The binder covers one face of the lipoyl-binding domain-containing protein from Roseobacteraceae, a surface built mostly from strands and their connecting loops, with a short stretch of helix at one edge. The binder is an antibody Fv, with its heavy chain marked H: and its light chain marked L:. Everything here, structures and binding effects alike, is computed, and nothing has been measured.

Target sequence (possibly one domain of a longer protein): MQTKRSQKAGGFTAMKEHVYITGTGERVRERGGLVEVGLSPEAQVALGDLLHFQSLKVGDRVKEGDRLFVVEGNLTAAEFYSPVDGYIDSVTGDPKISDWLVTLKPREM

Starting binder, heavy then light variable domain: VH: QVQLQESGPGLVAPSQSLSITCTVSGFSLTSYIVNWVRQPPGKGLEWLGMITLSGKTLYNSALKSRLSISKDNSKSQVFLKMNSLHTDDTARYYCARTEHYGLDYWGQGTTVTVSS VL: DIVLTQSPASLSASVGETVTITCRASGNIGKYLAWYQQKQGKSPQLLVYYASNLADGVPSRFSGSGSGTQYSLKINSLQPDDFGSYYCQHFLYPWTFGGGTKLEIK

Residues are numbered sequentially along each chain as shown, not by an antibody scheme.

In the starting model, the heavy chain covers the strands. H:Leu53 in CDR-H2 lies against target Gln54 and Val70, while H:Thr52 and H:Ser54 hydrogen-bond to target Glu72. H:Ile33 in CDR-H1 meets target Ala77, and CDR-H3 runs along target Ala78, Glu79 and Tyr81. H:Glu99 sits close to Glu79, an uncomfortable pairing of like charges. The light chain takes the helical edge and a nearby loop: L:Tyr32 and L:Leu92 lie against target Ala46, and L:Trp95 hydrogen-bonds to target Thr76.

Each trial mutates the template, meaning the best design up to that point. A mutation stays only if predicted binding improves.

## Trial 1: H:S54Y

The mutation H:S54Y, in CDR-H2, is predicted to impair binding, and the template is unchanged. H:Ser54 is small and tightly engaged: it rests against target His52 and hydrogen-bonds to target Glu72 through both its backbone and its side chain. The model does not place Tyr54 reliably, so its new contacts are unknown. A likely reason for the loss is size, since Tyr is far bulkier than Ser.

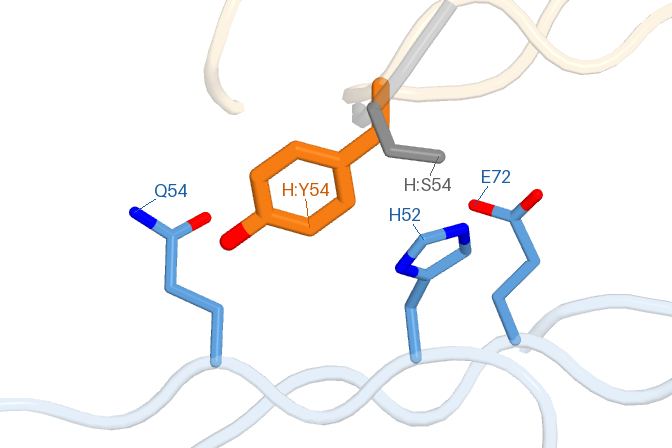
Close-up of H:S54Y, with the old side chain in gray, the new one in orange and target residues His52, Gln54 and Glu72 in blue. Here and below, any dashes link polar atoms that lie close in one sampled model; a bond that most other predictions lack is treated as absent in the text.

## Trial 2: H:H100F

With H:H100F, in CDR-H3, predicted affinity decreases, so His100 stays. In the template it lies against target Tyr81. Phe100 has no dependable position in the model. Phe keeps an aromatic ring but gives up the polar nitrogens of His, which suggests that aromaticity alone is not enough here.

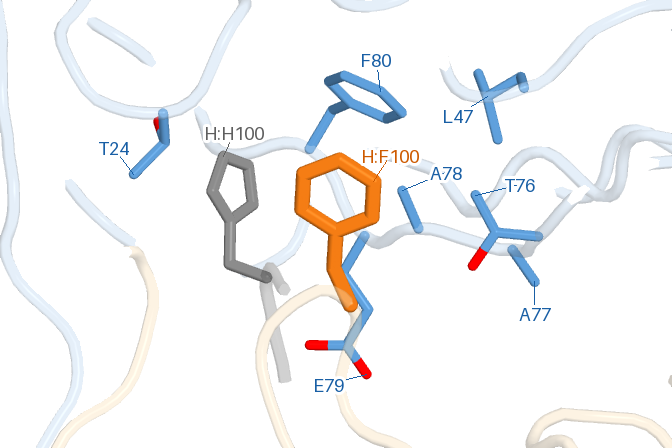
Close-up of H:H100F, with target residues Thr24, Leu47, Thr76, Ala77, Ala78, Glu79, Phe80 and Tyr81 nearby.

## Trial 3: H:Y32L

The next mutation is H:Y32L, in CDR-H1. Binding is predicted to be impaired, and the template keeps its Tyr. H:Tyr32 has only light contact with target Arg67 and Glu79, and the pose of Leu32 is uncertain. Both target residues are charged, so a plausible reason is that a purely greasy side chain suits them less well than Tyr, with its polar hydroxyl.

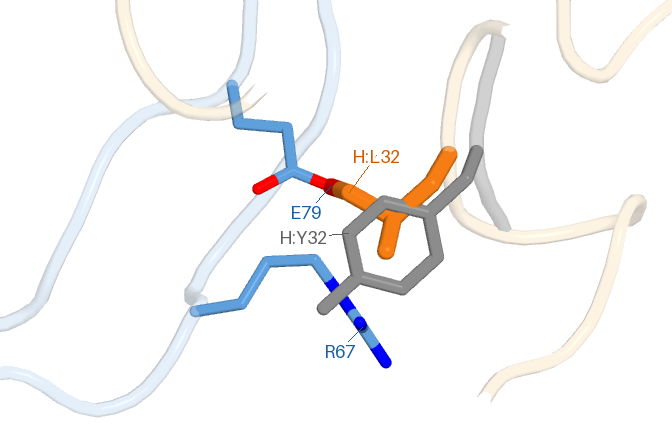
Close-up of H:Y32L, with target residues Arg67 and Glu79.

## Trial 4: L:Y50N

L:Y50N, in CDR-L2, lowers predicted affinity and is not kept. L:Tyr50 grazes target Gly23 and Glu42, at the margin of the interface. Asn50 cannot be placed with confidence. Asn is smaller and lacks the aromatic ring, so it probably offers less surface to the target.

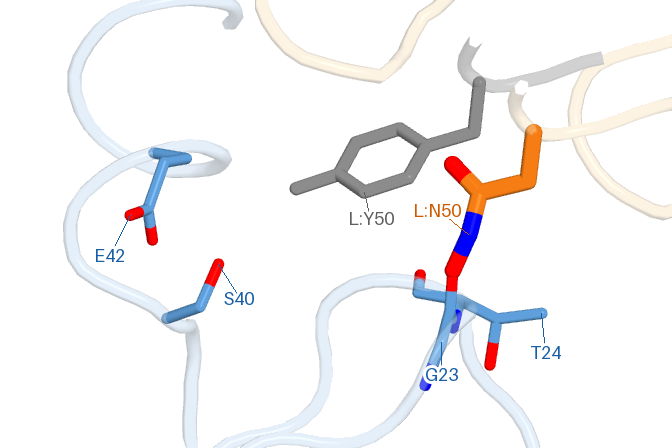
Close-up of L:Y50N, with target residues Gly23, Thr24, Ser40 and Glu42.

## Trial 5: L:F91P

L:F91P, in CDR-L3, is predicted to improve binding, and the template now carries it. Phe91 makes slight contact with target Thr76, whereas Pro91 makes no lasting contact with the target at all. Its neighbor L:Leu92 now reaches Thr76.

On the heavy chain, the H:Leu53 backbone hydrogen bond to Glu72 and the contact between H:Lys56 and Leu51 disappear, as does the close approach of H:Glu99 to target Glu79. Relief of that like-charge pairing may help, but the contacts explain the gain only in part.

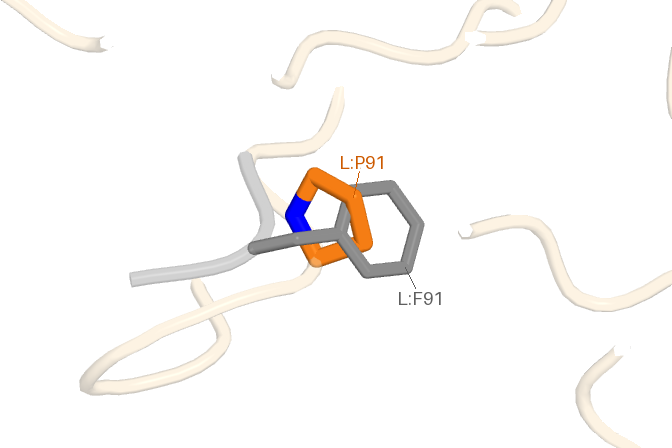
Close-up of L:F91P, with the old binder laid onto the new pose; no target residue is close enough to be drawn.

## Trial 6: H:L53K

H:L53K, in CDR-H2, causes a large drop in predicted affinity, and Leu53 remains. In the template, this Leu sits against target Val70, a greasy contact between two nonpolar side chains. The model gives no trustworthy placement for Lys53. The probable problem is a positive charge where a nonpolar side chain had matched a nonpolar neighbor.

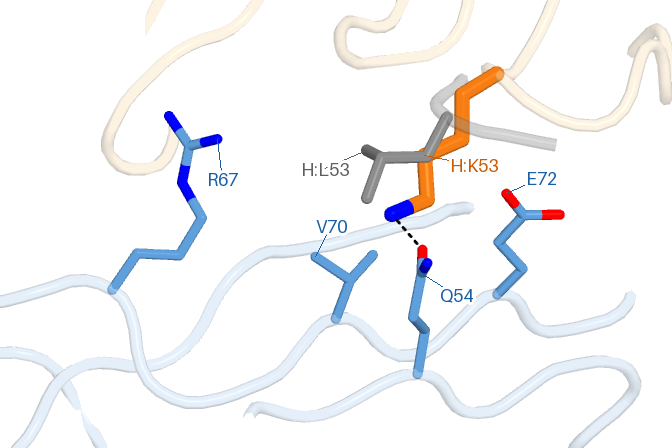
Close-up of H:L53K, with target residues Gln54, Arg67, Val70 and Glu72.

## Trial 7: H:S54L

This trial returns to CDR-H2 with H:S54L. Binding is predicted to be strongly impaired, and Ser54 stays in the template. As before, Ser54 touches target His52 and hydrogen-bonds to Glu72 through backbone and side chain. Leu54 has no reliable pose, but Leu is larger than Ser and its side chain cannot hydrogen-bond to the acidic Glu72, which may account for the loss.

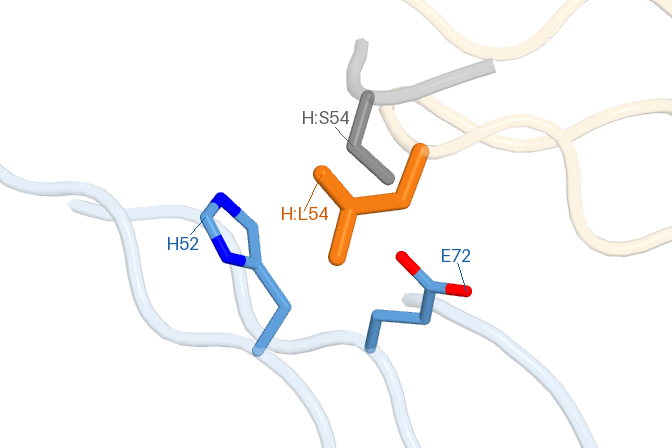
Close-up of H:S54L, with target residues His52 and Glu72.

## Trial 8: H:S31N with L:Y32L

Two mutations enter together: H:S31N in CDR-H1 and L:Y32L in CDR-L1. The pair is predicted to impair binding, and neither is kept.

H:Asn31 preserves the backbone hydrogen bond to target Arg67 and adds a side-chain hydrogen bond to target Gln54. L:Tyr32 rests against target Glu42, but L:Leu32 finds no stable partner on the target. The contacts cast more suspicion on the light-chain change, perhaps because Leu lacks the ring and hydroxyl of Tyr. The trial does not separate the two effects.

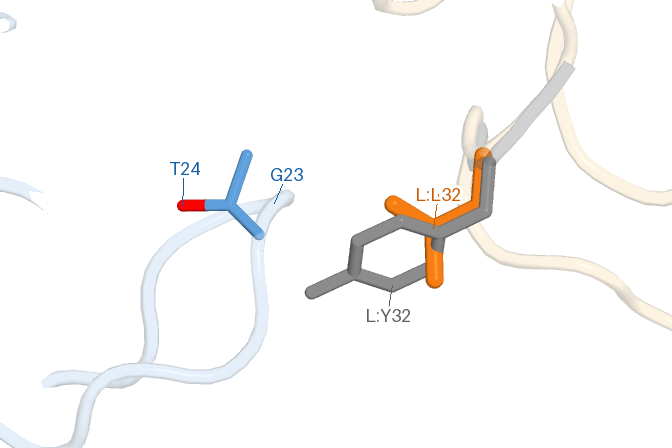
Close-up of L:Y32L, with the old binder laid onto the new pose and target residues Gly23 and Thr24.

## Trial 9: H:K56R

H:K56R, in CDR-H2, leaves predicted affinity about the same, so Lys56 is retained. Lys56 has only loose contact with target Leu51, Glu72, Gly73 and Asn74. Arg56 appears better connected, with a salt bridge to Glu72 and a side-chain hydrogen bond to the backbone of Gly73. Both side chains are positively charged beside an acidic residue, which may be why the exchange matters little. New contacts in a model need not bring a predicted gain.

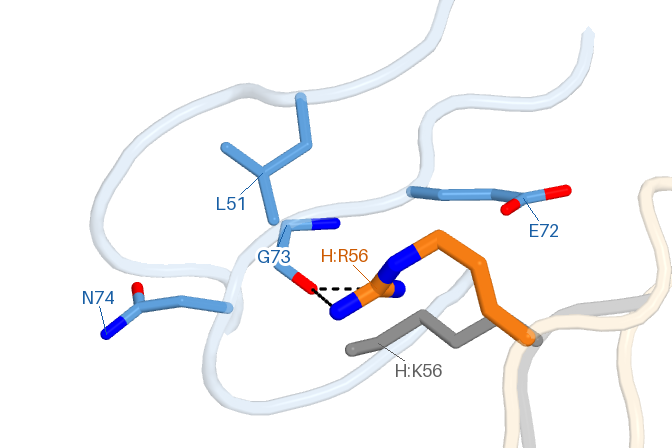
Close-up of H:K56R, with target residues Leu51, Glu72, Gly73 and Asn74.

## Trial 10: L:N53H

The mutation L:N53H, in CDR-L2, is predicted to impair binding, and the template keeps Asn53. The Asn side chain hydrogen-bonds to the backbone of target Gly23. His53 still lies against Gly23 but no longer makes that bond, and its loss is a reasonable explanation.

Other contacts shift too. H:Leu53 regains its backbone hydrogen bond to Glu72, while H:Leu58 leaves Thr76 and L:Tyr50 leaves Gly25.

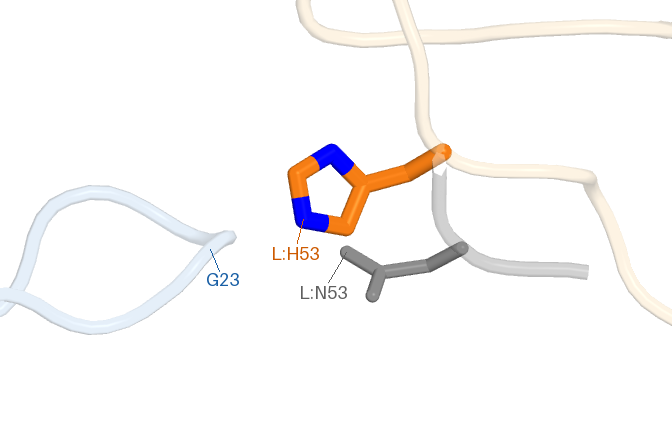
Close-up of L:N53H, with target residue Gly23.

## Trial 11: H:L53N

H:L53N puts a polar, uncharged side chain at a position already tested with Lys. Predicted affinity decreases greatly, and Leu53 stays. The contact at stake is again the one with target Val70, and Asn53 is not confidently placed. As Lys and Asn both fare very poorly, polarity itself looks like the trouble, with or without a charge.

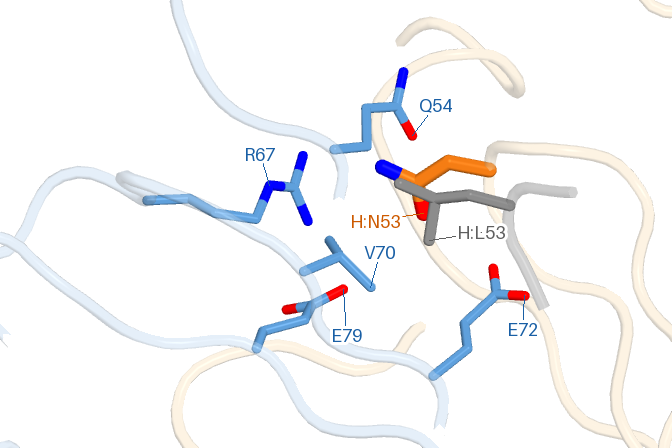
Close-up of H:L53N, with target residues Gln54, Arg67, Val70, Glu72 and Glu79.

## Trial 12: L:L92T

L:L92T, in CDR-L3, brings no clear change in predicted binding, and Leu92 remains. Leu and Thr both rest against target Ala46 and Thr76, so the smaller, more polar side chain seems to do much the same job.

Elsewhere, H:Lys56 meets Leu51 and H:Tyr101 meets Phe80, but the Tyr101 side chain loses its hydrogen bond to the backbone of Glu79.

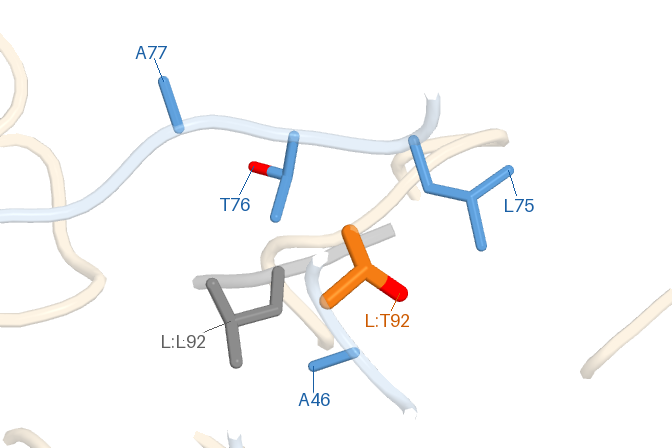
Close-up of L:L92T, with target residues Ala46, Leu75, Thr76 and Ala77.

## Trial 13: H:I33L with H:H100R

H:I33L in CDR-H1 and H:H100R in CDR-H3 are made together. The pair is predicted to improve binding, and both join L:F91P in the template.

Leu33 keeps the contact with target Ala77 and extends to Glu79. Arg100 retains what His100 had, a backbone hydrogen bond to Tyr81 and contact with that residue. Farther away, H:Leu53 hydrogen-bonds to Glu72 through its backbone, H:Lys56 touches Leu51, and the L:Tyr32 side chain hydrogen-bonds to the backbone of Gly25. A positive charge at position 100 may suit this acidic neighborhood, but the gain belongs to the pair and cannot be divided.

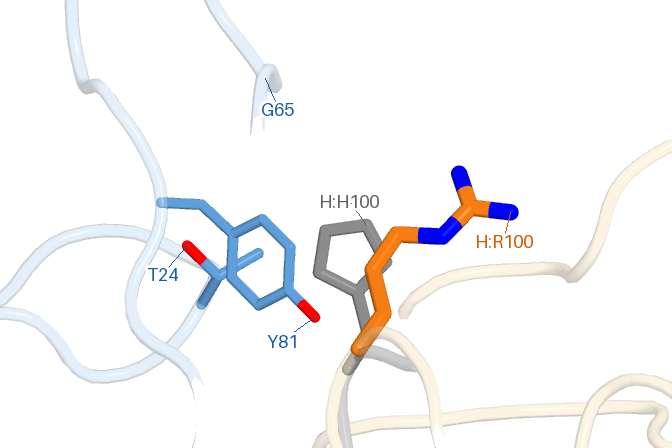
Close-up of H:H100R, with target residues Thr24, Gly65 and Tyr81.

## Trial 14: H:Y101N

Predicted affinity increases with H:Y101N, in CDR-H3, and the template takes up Asn101. This is surprising from the contacts alone. Tyr101 is busy: its side chain hydrogen-bonds to target Glu26 and to the backbones of Thr24 and Glu79, and it also lies against Thr24, Glu79 and Tyr81. Asn101 concentrates on Glu79, hydrogen-bonding to it through its own backbone and, through its side chain, to the Glu79 backbone.

Contacts from H:Tyr32 to Arg67, H:Glu99 to Tyr81 and L:Tyr32 to Ser40 are also lost. A small polar side chain may simply fit better here, but the contacts do not explain the improvement.

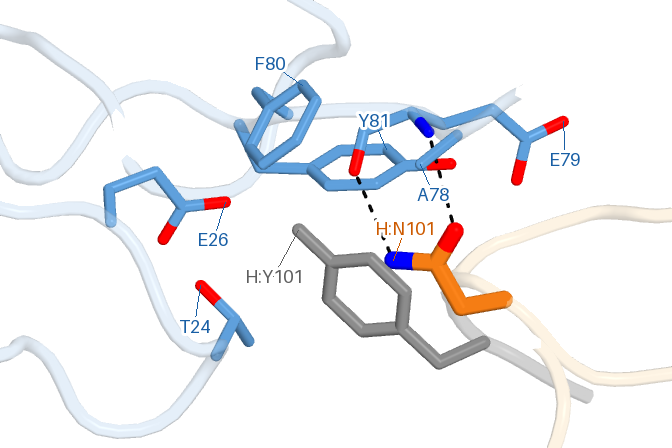
Close-up of H:Y101N, with target residues Thr24, Glu26, Ala78, Glu79, Phe80 and Tyr81.

## Trial 15: H:S31D

H:S31D, in CDR-H1, has no clear effect on predicted binding, and Ser31 stays. Ser and Asp both use their backbone to hydrogen-bond to target Arg67. The new negative charge might be expected to favor Arg67, but the model shows no side-chain contact between them, which fits the flat result.

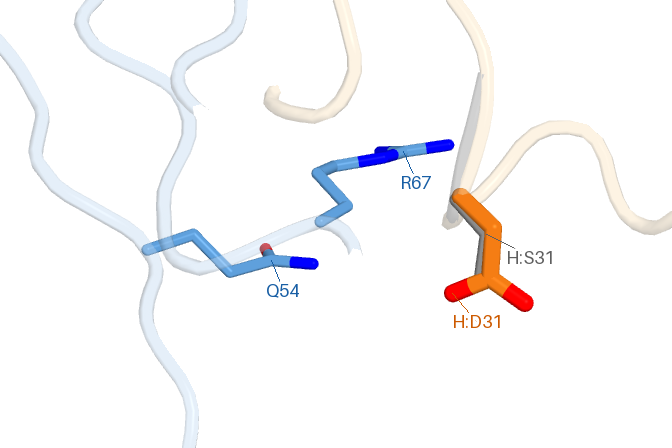
Close-up of H:S31D, with target residues Gln54 and Arg67.

## Trial 16: H:T98I

With H:T98I, at the start of CDR-H3, binding is predicted to be impaired, and Thr98 is retained. Thr98 lies against target Glu79, while Ile98 only skims it. Ile lacks the hydroxyl of Thr, so it is probably a poorer neighbor for an acidic residue.

The surroundings shift as well. H:Asn101 and L:Leu92 gain contact with Glu79 and Ala78, but H:Leu33 loses Ala77, L:Tyr93 loses Ala46, and L:Tyr32 loses its hydrogen bond to the Gly25 backbone.

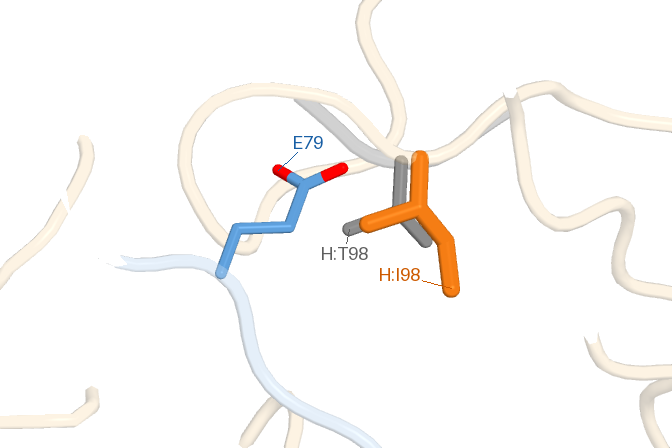
Close-up of H:T98I, with target residue Glu79.

## Trial 17: L:I29V

L:I29V, in CDR-L1, leaves predicted affinity essentially level, and Ile29 remains. Neither side chain has a lasting contact with the target. Both are nonpolar and similar in size, so a flat result is unsurprising.

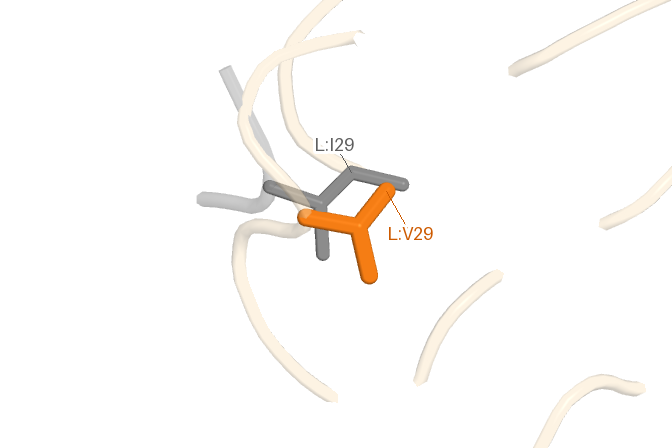
Close-up of L:I29V; no target residue is close enough to be drawn.

## Trial 18: H:L58N

H:L58N, in CDR-H2, makes little difference to predicted binding, and Leu58 stays. Leu58 rests against target Leu75 and Thr76. Asn58 touches them only lightly, along with Asn74, but the H:Lys56 side chain gains a hydrogen bond to the Asn74 backbone. That gain may offset the weaker greasy contact.

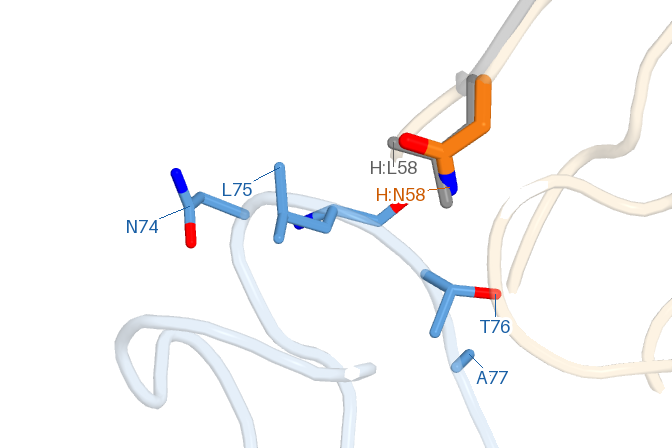
Close-up of H:L58N, with target residues Asn74, Leu75, Thr76 and Ala77.

## The final design

The best design is the template left by trial 14, carrying L:F91P, H:I33L, H:H100R and H:Y101N. Its predicted binding is much better than that of the starting design, and its interface is modelled with confidence.

Final binder, heavy then light variable domain: VH: QVQLQESGPGLVAPSQSLSITCTVSGFSLTSYLVNWVRQPPGKGLEWLGMITLSGKTLYNSALKSRLSISKDNSKSQVFLKMNSLHTDDTARYYCARTERNGLDYWGQGTTVTVSS VL: DIVLTQSPASLSASVGETVTITCRASGNIGKYLAWYQQKQGKSPQLLVYYASNLADGVPSRFSGSGSGTQYSLKINSLQPDDFGSYYCQHPLYPWTFGGGTKLEIK

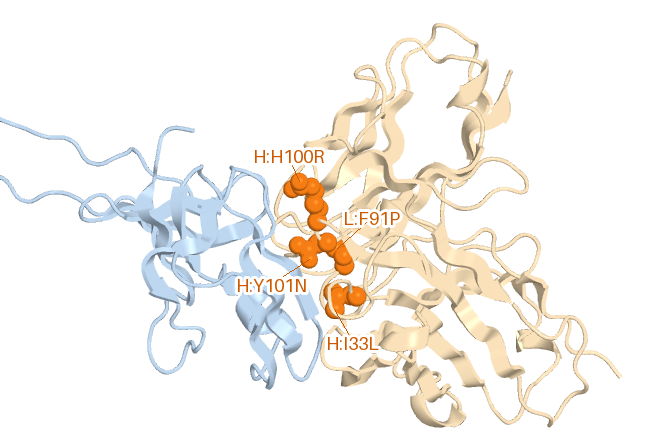
The whole final complex, with the target in pale blue, the binder in pale orange and the side chains that differ from the start as orange spheres.

## What this target wants from a binder

The predictions favor a CDR-H2 that pairs one greasy residue with small polar ones. H:Leu53 should stay nonpolar against target Gln54 and Val70, as Lys and Asn are both strongly disfavored. H:Ser54 should stay small and able to hydrogen-bond to Glu72, since Tyr and Leu both do worse. At H:56 a positive charge serves near Glu72, with Lys and Arg about equal.

In CDR-H3, Thr is preferred to Ile at H:98, beside Glu79, and a small polar Asn is preferred to Tyr at H:101. At H:100, Phe does worse than His, while Arg appears only in a successful pair with H:I33L, so its own share is unknown. H:Tyr32 is preferred to Leu.

On the light chain, the predictions favor keeping Tyr50 and the Asn53 side chain that bonds to the Gly23 backbone. L:Tyr32 probably matters too, but its replacement was tested only alongside another mutation. Pro is favored over Phe at L:91 for reasons the contacts leave partly open.

Other positions look forgiving: H:31 accepts Ser or Asp, H:58 Leu or Asn, L:92 Leu or Thr, and L:29 Ile or Val. The main things to avoid are polar side chains at H:53, bulk at H:54, and the assumption that more modelled contacts mean stronger predicted binding.